A glutamine on a helix of the target lay at the heart of this site, ringed by aromatic side chains and hydrogen bonds from the antibody's heavy chain. The target was the UPF0102 protein DFR64_0538 from Chloroflexota, and the binder was an antibody Fv.

Target sequence: MTENKTLTHNQRLGRWGEEAARQYLLAQGLEIVNSNVRTAYGEIDVLARQGEVLVFCEVKTRRTRTFGHPEVAVTPKKQEHMRNAALDYLQTHNLLDSPWRIDVLAIEKDSQDIKNPVKVTWFQNALSG

Starting design: VH: EVQLVQSGAEVKKPGSSVKVSCKASGGSFSFSLFSWVRQAPGQGLEWMGVIFTIFGKTDYAQKFQGRVTITADESTSTAYMELSSLRSEDTAVYYCARRSYALDEKEMYYWGQGTLVTVSS VL: NFMLTQPHSVSESPGKTVTISCTRSSGGIIYVSVQWYQQRPGSAPTTVIYRNDERPSGVPDRFSGSIDSSSNSASLTISGLKTEDEADYYCQSRAGGRYYEVFGGGTKLTVL

In silico complex, binder last:
């Protein structure tokens, strides 16, 4: 019961975060191409386009604001999975020659900040280094 | 189903302001954007601006910058457009349109019935 | 900024097929989605195509949308034309940067 309730709450927060991410990216002028795209190497949370550039976006969502490298950091194994998922998509759609990048959106829902209950940190080109 | 009901027609004098409401039902208000689009008699559709409801961000067409204010009230599921310093050429039907980016909703505009605003002396 | 150019009017007989074009003046049309709206006289617009080629529930499959990157244009195609299809049709798309939307000038479809 408690474990099921915890998993349900985490699923709702993650879903909310992905929907907020889509609205955020659109508000920044990007086109939303697709969401929750399955590949051989995992799921792409949001696929967007900024002009000609394809943007593969990982969404990380949490309830309290704790800005710091541990929670927004992506492990080397996760980085490899994200890169391989992007490449699989590009190859499948014959887009390997297209400009592309991987971004991370960290979304925080802060119920105690009435004026700004949603905070977004956008790490563009997050896997270039 | 998503439905948008706008406030009734208004007659205004030059130099005044008008505020049109758009009450939304169905769908997720929070994961929506609301655009305002007007249509002068015999003319085409003209985009005025947008509000993104989660973040409260607005963007306005340059033509209306400084005269238009778009707001949203989640507690009443209502979007508003206020146009100030009215002139006779502002006579038009004003439409609200809602688009959702929620995963379980279609990413398309649903349109309100329109609100005729007549500006005359 | 950019413009979407549509023919002012098109006409065709019932049962035939009509195509309404929508040409984008700058920026690639393939990089942002195109929507199509139908507006009958005295009525609000309604969406007939969104995301280039998707149909809302209740829109007949004789309505279709397409994109052509070589001419930088979108098309609305209506087959099996019916008198009820007589309306104004608008295409719409967005800038690829700052958010703003642009409507085409509209096309009056007459069904003879």
């Amino acid at each position: 019961m408690t474990e099921n309730k915890t998993l349900t709450h985490n699923q709702r927060l993650g879903r909310w975060g992905e929907e907020a991410a889509r609205q955020y990216l659109l508000a920044q002028g990007l086109e939303i191409v697709n969401s929750n795209v399955r590949t051989a190497y995992g799921e792409i949370d949001v696929l967007a386009r900024q002009g000609e550039v394809l943007v593969f976006c990982e969404v990380k969502t949490r309830r309290t604001r704790t800005f710091g490298h541990p929670e927004v950091a992506v492990t080397p194994k996760k980085q490899e999975h994200m890169r391989n998922a992007a490449l699989d998509y590009l190859q499948t759609h014959n887009l390997l020659d297209s400009p592309w990048r991987i971004d991370v959106l960290a979304i925080e829902k802060d119920s105690q900040d009435i004026k700004n209950p949603v905070k977004v940190t956008w790490f563009q080109n997050a896997l270039s280094g | 189903e998503v439905q948008l009901v706008q406030s009734g027609a208004e007659v205004k004098k030059p130099g005044s302001s008008v505020k049109v409401s758009c009450k939304a039902s169905g769908g997720s208000f929070s994961f929506s954007l609301f655009s305002w689009v007007r249509q002068a008699p015999g003319q085409g559709l003209e985009w005025m601006g947008v509000i993104f409801t989660i973040f409260g961000k607005t963007d306005y067409a340059q033509k209306f910058q400084g005269r238009v204010t778009i707001t949203a009230d989640e507690s009443t599921s209502t979007a508003y457009m206020e146009l100030s310093s009215l002139r006779s050429e502002d006579t038009a039907v004003y439409y609200c349109a809602r688009r959702s980016y929620a995963l379980d909703e279609k990413e398309m505009y649903y349109w309100g019935q329109g609100t005729l605003v007549t500006v005359s002396s | 900024n950019f413009m979407l150019t549509q023919p002012h009017s098109v006409s065709e007989s019932p049962g035939k097929t009509v195509t309404i074009s929508c040409t984008r003046s700058s920026g690639g049309i393939i990089y942002v989605s195109v929507q199509w709206y139908q507006q009958r006289p005295g009525s609000a617009p309604t969406t007939v195509i969104y995301r280039n080629d998707e149909r809302p529930s209740g829109v007949p499959d004789r309505f279709s949308g397409s994109i052509d990157s070589s001419s930088n244009s979108a098309s609305l195609t209506i087959s099996g034309l019916k008198t009820e299809d007589e309306a104004d049709y608008y295409c719409q798309s967005r800038a690829g940067g700052r958010y703003y939307e642009v409507f085409g000038g509209g096309t009056k479809l007459t069904v003879l």

Every structure described here, and every gain, loss or neutral effect, is a computational estimate rather than a measurement. Numbering runs sequentially along each chain. Binder residues are marked VH or VL, and unmarked residues belong to the target.

At the start, VH covered that glutamine, Q23, and its helix, while VL met the neighboring strands and loops around E31 and R49.

## Variant 1: VH 101, VL 31 and VL 97

The swaps were VH Y101->R, VL Y31->D and VL G97->H. In CDR-H3, VH Y101 had rested on L26 and hydrogen-bonded through its backbone to R22. In CDR-L1, VL Y31 had covered R49, G51 and E52, while VL G97 in CDR-L3 had grazed Q28 and G29.

Against the target, this variant showed a large loss in predicted affinity. No reliable pose emerged, and the loss could not be assigned to any one swap.

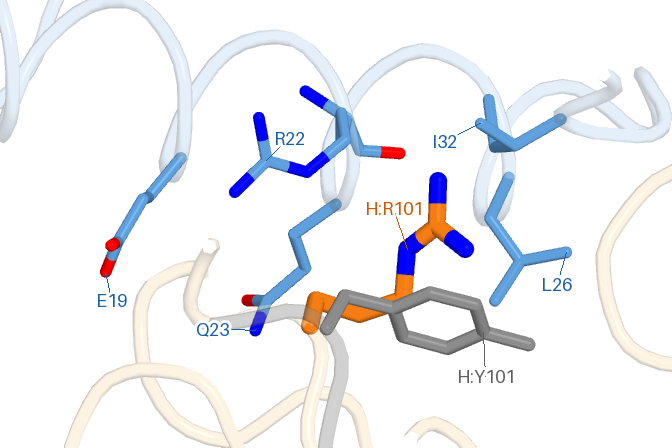
VH Y101->R laid onto the earlier pose, with the old side chain gray, the new one orange, and target E19, R22, Q23, L26 and I32 blue. In every panel, a dashed line is a polar contact in that particular model; the text goes by what most predictions agree on, which may be fewer bonds.

## Variant 2: VH 52

VH F52->Y added a hydroxyl to a CDR-H2 ring that lay against Q23, L26 and A27.

Predicted recognition of the target was poorer. The tyrosine kept the same neighbors. Elsewhere, VL R94 gained a hydrogen bond to the L26 backbone, and the VL S33 backbone lost its bond to E31. Burying a hydroxyl without a partner may have been the cost.

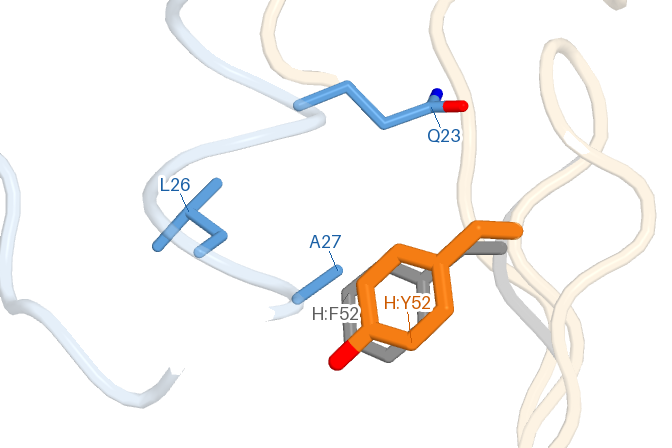
VH F52->Y beside target Q23, L26 and A27.

## Variant 3: VH 101

VH Y101->V put a small, branched side chain in place of the ring that leaned on L26.

This made for a much better binder in the prediction, and it became the working design. The valine kept the backbone hydrogen bond to R22 and nestled against R22, Q23 and L26. A compact hydrophobic group probably fitted the helix surface more closely than tyrosine had.

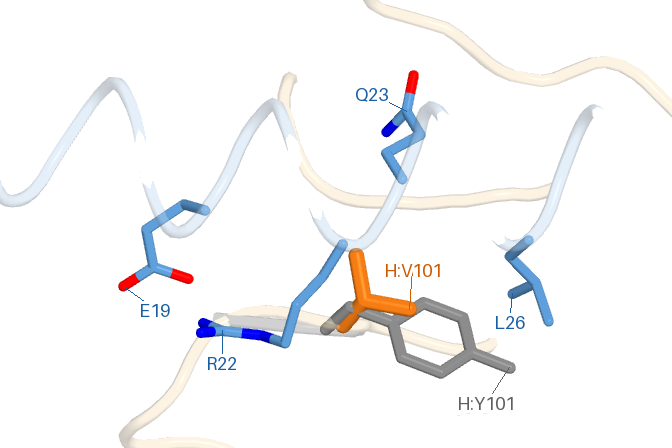
VH Y101->V beside target E19, R22, Q23 and L26.

## Variant 4: VH 54

VH I54->L moved a side-chain branch in CDR-H2. The isoleucine had touched A20, Q23 and V118, with its backbone bonded to Q23.

With leucine in place, the target was predicted to be engaged far worse than by the working design. There was no dependable pose, so contacts could not explain why so modest a swap cost so much in this background.

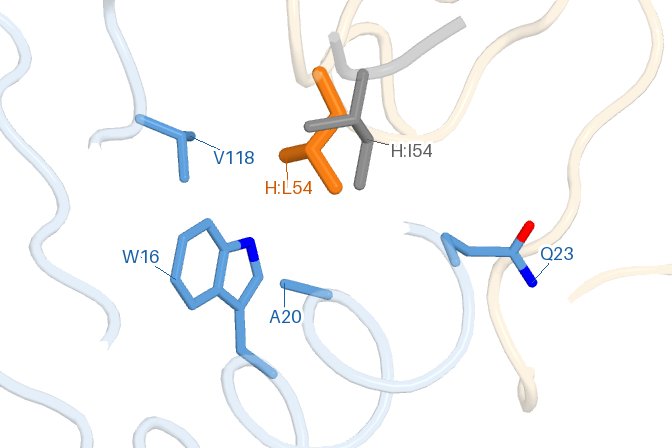
VH I54->L beside target W16, A20, Q23 and V118.

## Variant 5: VH 103, VL 94 and VL 98

VH L103->R came with VL R94->G and VL R98->K. The CDR-H3 leucine had lain against E19 and R22, its backbone bonded to E19. In CDR-L3, VL R94 had formed a salt bridge with E31 and a hydrogen bond to the L30 backbone, while VL R98 had only brushed G29.

According to the prediction, these swaps made the binder far worse at holding the target, and its placement was uncertain. Losing the salt bridge or bringing an arginine near R22 could each have hurt, but neither was tested alone.

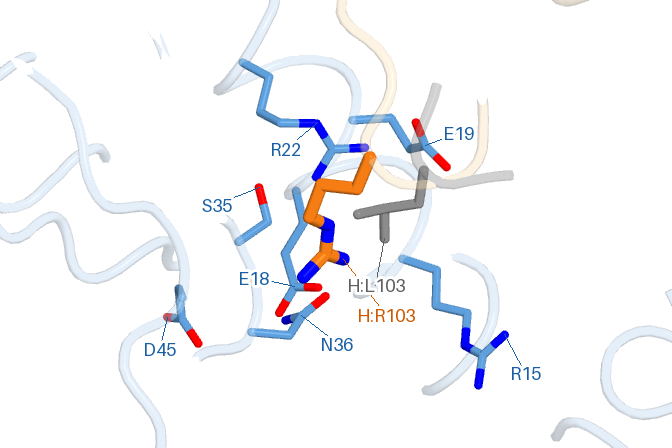
VH L103->R laid onto the earlier pose, near target R15, E18, E19 and R22.

## Variant 6: VH 99, VL 30 and VL 96

VH R99->L, VL I30->E and VL G96->S changed marginal contacts in CDR-H3, CDR-L1 and CDR-L3. The arginine had skimmed L26, the isoleucine R49, and the glycine G29 and G51.

The short version was likely better binding, and all three swaps entered the working design. VL S96 hydrogen-bonded to the G51 backbone, and the backbones of VL G97 and target G29 bonded together, although VL R94 lost its bond to L30. VH L99 and VL E30 stayed peripheral. Better anchoring of CDR-L3 was a plausible reason, but the credit belonged to the set.

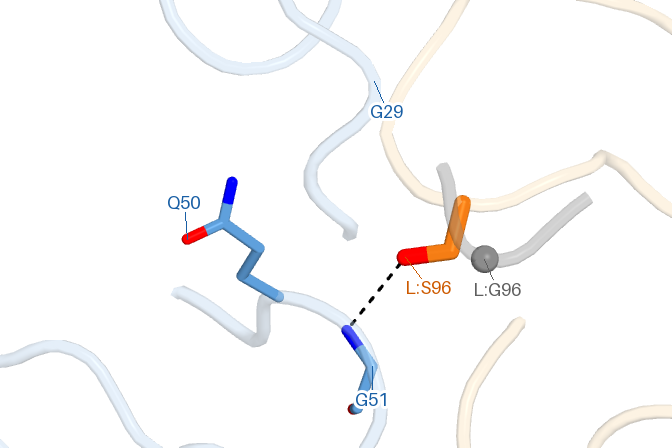
VL G96->S beside target G29, Q50 and G51.

## Variant 7: VH 53

VH T53->P placed proline at a CDR-H2 position whose backbone had hydrogen-bonded to Q23.

Predicted affinity was essentially unchanged, and the threonine stayed. Proline, which has no backbone NH, hardly reached Q23, and the bonds from VH S32 and VH I54 to Q23 also disappeared. VH I54 traded contact with A20 for W16, which may have offset those losses.

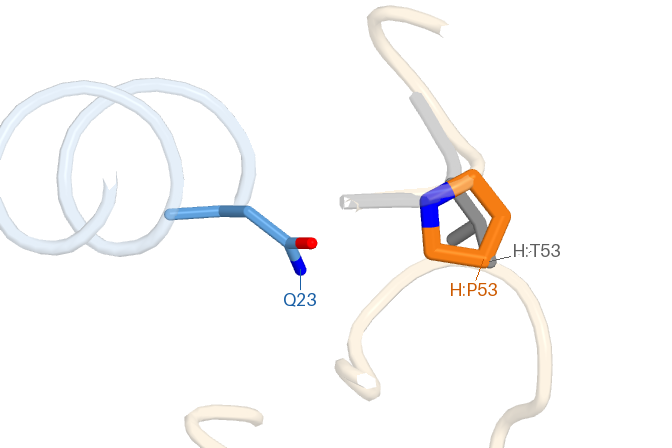
VH T53->P beside target Q23.

## Variant 8: VL 31

VL Y31->D, now alone, replaced the ring covering R49, G51 and E52 with a short acid.

Computed recognition of the target was far poorer, with no trustworthy pose. Aspartate probably gave up the ring's broad contact while bringing negative charge near E52. This swap could have accounted for the loss in variant 1, though that did not clear its companions.

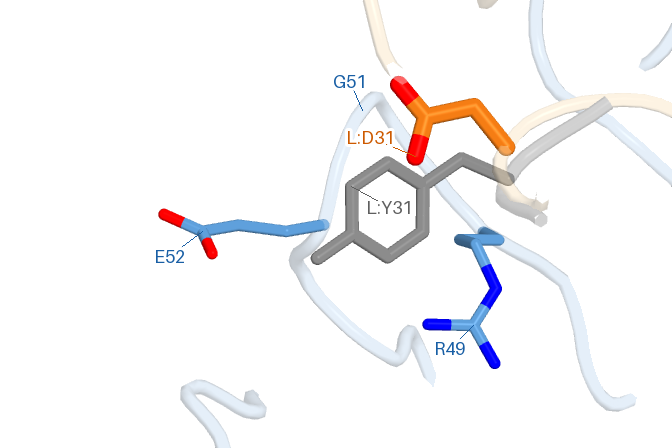
VL Y31->D laid onto the earlier pose, near target R49, G51 and E52.

## Variant 9: VH 31

VH F31->Y added a hydroxyl to the CDR-H1 ring seated on W16 and E19.

The result was a much worse predicted binder. The pose shifted, and the tyrosine lay against R62 and P70 instead. Hydrogen bonds from VH S32 to Q23 and VH K57 to A27 were lost, as was the contact of VH I54 with V118. The original seat apparently could not accommodate the longer, more polar side chain.

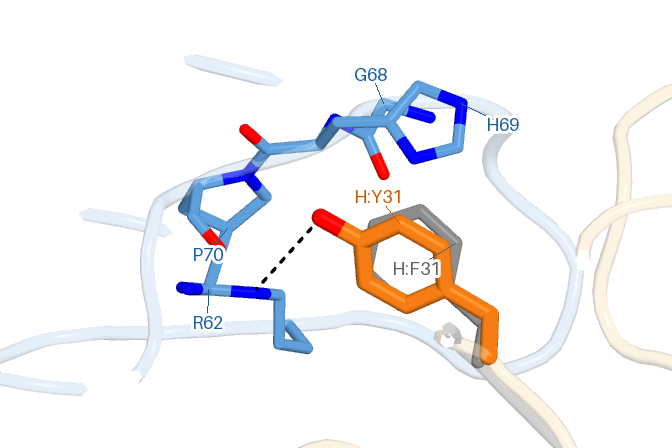
VH F31->Y with the old binder laid onto the new pose, near target R62, G68, H69 and P70.

## Variant 10: VL 31

VL Y31->N exchanged the ring over R49, G51 and E52 for a small, neutral amide.

With asparagine in place, modelled engagement was far weaker than for the working design. It reached the same residues, but hydrogen bonds from VL S33 to E31 and VL S96 to G51 were lost. Since a neutral residue also fared badly, the tyrosine's size and flat surface probably mattered, perhaps by supporting nearby contacts.

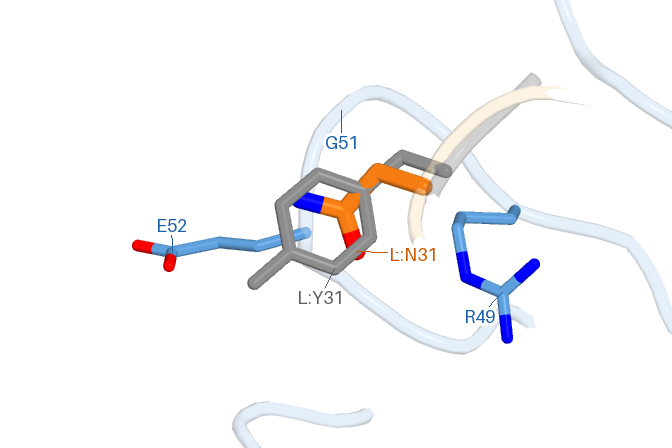
VL Y31->N beside target R49, G51 and E52.

## Variant 11: VH 54, VH 102 and VL 95

VH I54->Q was combined with VH A102->F and VL A95->H. The isoleucine had sat among A20, Q23 and V118, while the alanines, in CDR-H3 and CDR-L3, had just reached E19 and G29 respectively.

The prediction made this variant far worse at holding the target and gave no settled pose. A polar amide on a largely hydrophobic patch, or crowding where the alanines had been, might have been responsible.

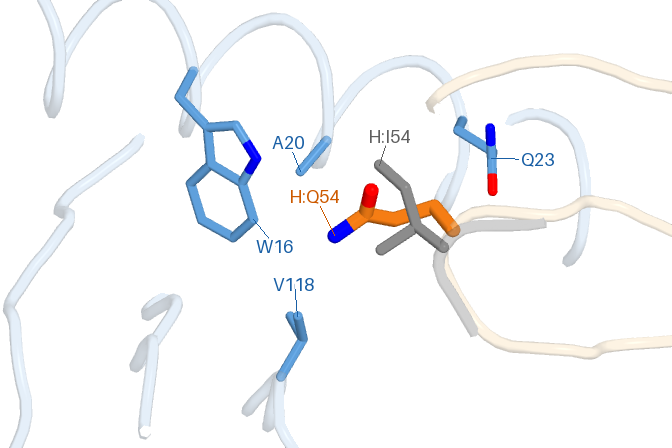
VH I54->Q laid onto the earlier pose, near target W16, A20, Q23 and V118.

## Variant 12: VH 59

VH D59->V removed a CDR-H2 charge that had made glancing contact with A27.

In short, little change in binding was expected, and the swap was not kept. The valine had no consistent target contact. VL Y99 gained contact with A27, while VH K57 lost its hydrogen bond there, VH S32 lost its bond to Q23, and VH I54 left V118. The position itself seemed to contribute little.

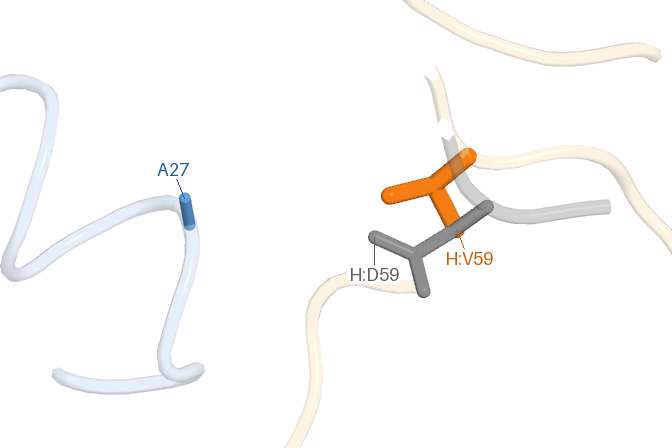
VH D59->V near target A27.

## Variant 13: VH 55

VH F55->Y altered the CDR-H2 ring spanning A20, Q23 and Y24 on the helix and V118 and V120 on a strand.

Computed affinity stayed about the same, so phenylalanine remained. The tyrosine hydrogen-bonded to the A20 backbone and kept the other contacts. That bond may have just repaid the cost of taking the hydroxyl out of water.

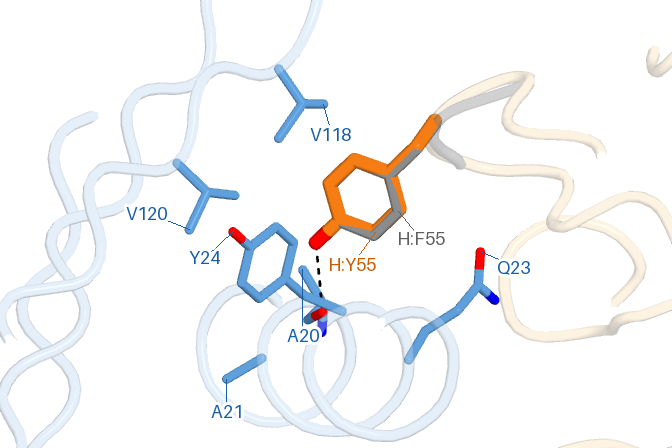
VH F55->Y beside target A20, Q23, Y24, V118 and V120.

## Variant 14: VH 54

VH I54->L was tried again, on a working design that now carried the swaps of variant 6. The isoleucine still touched A20, Q23 and V118.

Predicted recognition was better, and the leucine was carried forward. It lay against W16, A20 and V118 and kept its backbone bond to Q23. VH F31 gained contact with A20, while VH T53 lost its bond to Q23. Leucine's reach toward W16 may have filled the hydrophobic patch better. The contacts did not explain the reversal from variant 4, which could reflect the changed background or variability in the prediction.

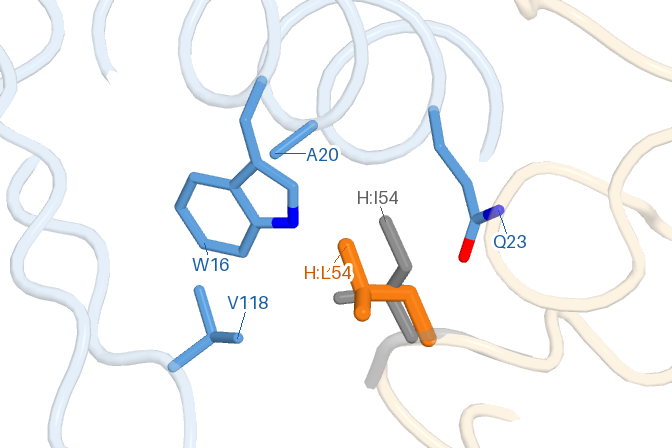
VH I54->L among target W16, A20, Q23 and V118.

## Variant 15: VH 101

VH V101->Q put a longer, polar side chain where valine sat against R22 and Q23, its backbone bonded to R22.

With glutamine in place, the target was expected to be engaged far worse than by the working design, and no clear pose emerged. Together with variant 3, this suggested a preference for a compact, nonpolar residue.

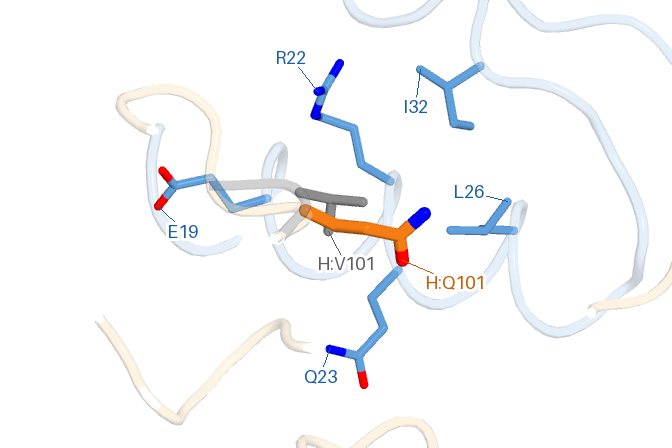
VH V101->Q laid onto the earlier pose, near target E19, R22, Q23 and L26.

## Variant 16: VH 103, VL 31 and VL 97

The swaps were VH L103->I, VL Y31->F and VL G97->T. The leucine had contacted R15, E19 and R22, the tyrosine had covered R49, G51 and E52, and the glycine had bonded backbone to backbone with G29.

According to the prediction, the binder became far worse at holding the target and could not be placed reliably. Threonine may have strained a turn suited to glycine, but the altered branching or missing hydroxyl could also have mattered.

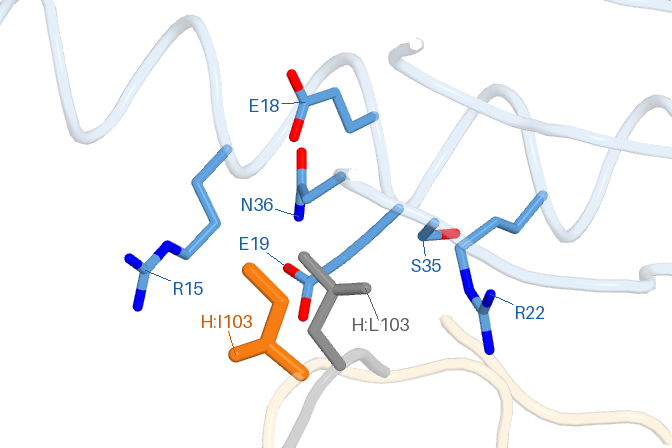
VH L103->I laid onto the earlier pose, near target R15, E18, E19 and R22.

## The final design and the target's preferences

Variant 14 was the best overall and was predicted to bind far better than the start. It carried VH I54->L, VH R99->L, VH Y101->V, VL I30->E and VL G96->S.

Final design: VH: EVQLVQSGAEVKKPGSSVKVSCKASGGSFSFSLFSWVRQAPGQGLEWMGVIFTLFGKTDYAQKFQGRVTITADESTSTAYMELSSLRSEDTAVYYCARLSVALDEKEMYYWGQGTLVTVSS VL: NFMLTQPHSVSESPGKTVTISCTRSSGGIEYVSVQWYQQRPGSAPTTVIYRNDERPSGVPDRFSGSIDSSSNSASLTISGLKTEDEADYYCQSRASGRYYEVFGGGTKLTVL

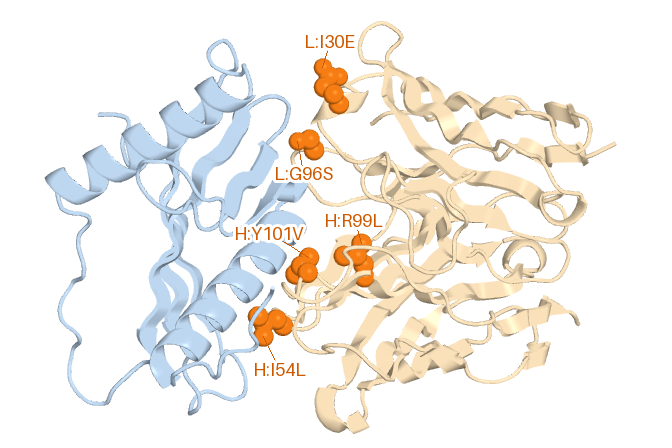
The whole final complex, with the target pale blue, the binder pale orange, and side chains that differ from the start as orange spheres.

The predictions favored closely fitted hydrophobic side chains around the Q23 helix. The clearest gain came from a compact valine at VH 101, against R22 and Q23. Phenylalanine was preferred to tyrosine at VH 31 and VH 52, whereas VH 55 accepted either ring. VH 54 suited an aliphatic residue, with leucine preferred only in the later background.

On the light chain, the predictions favored tyrosine at VL 31 over R49, G51 and E52. The best design also had VL S96 and VL G97 bonding to the target backbone, VL R94 pairing with E31, and VH L103 against the helix, though none of these was tested alone. VH 53 and VH 59 each tolerated the swap tried. The predictions argued against short polar residues at VL 31, long polar or bulky ones at VH 101, and hydroxyls added to interface rings with no hydrogen-bond partner in reach.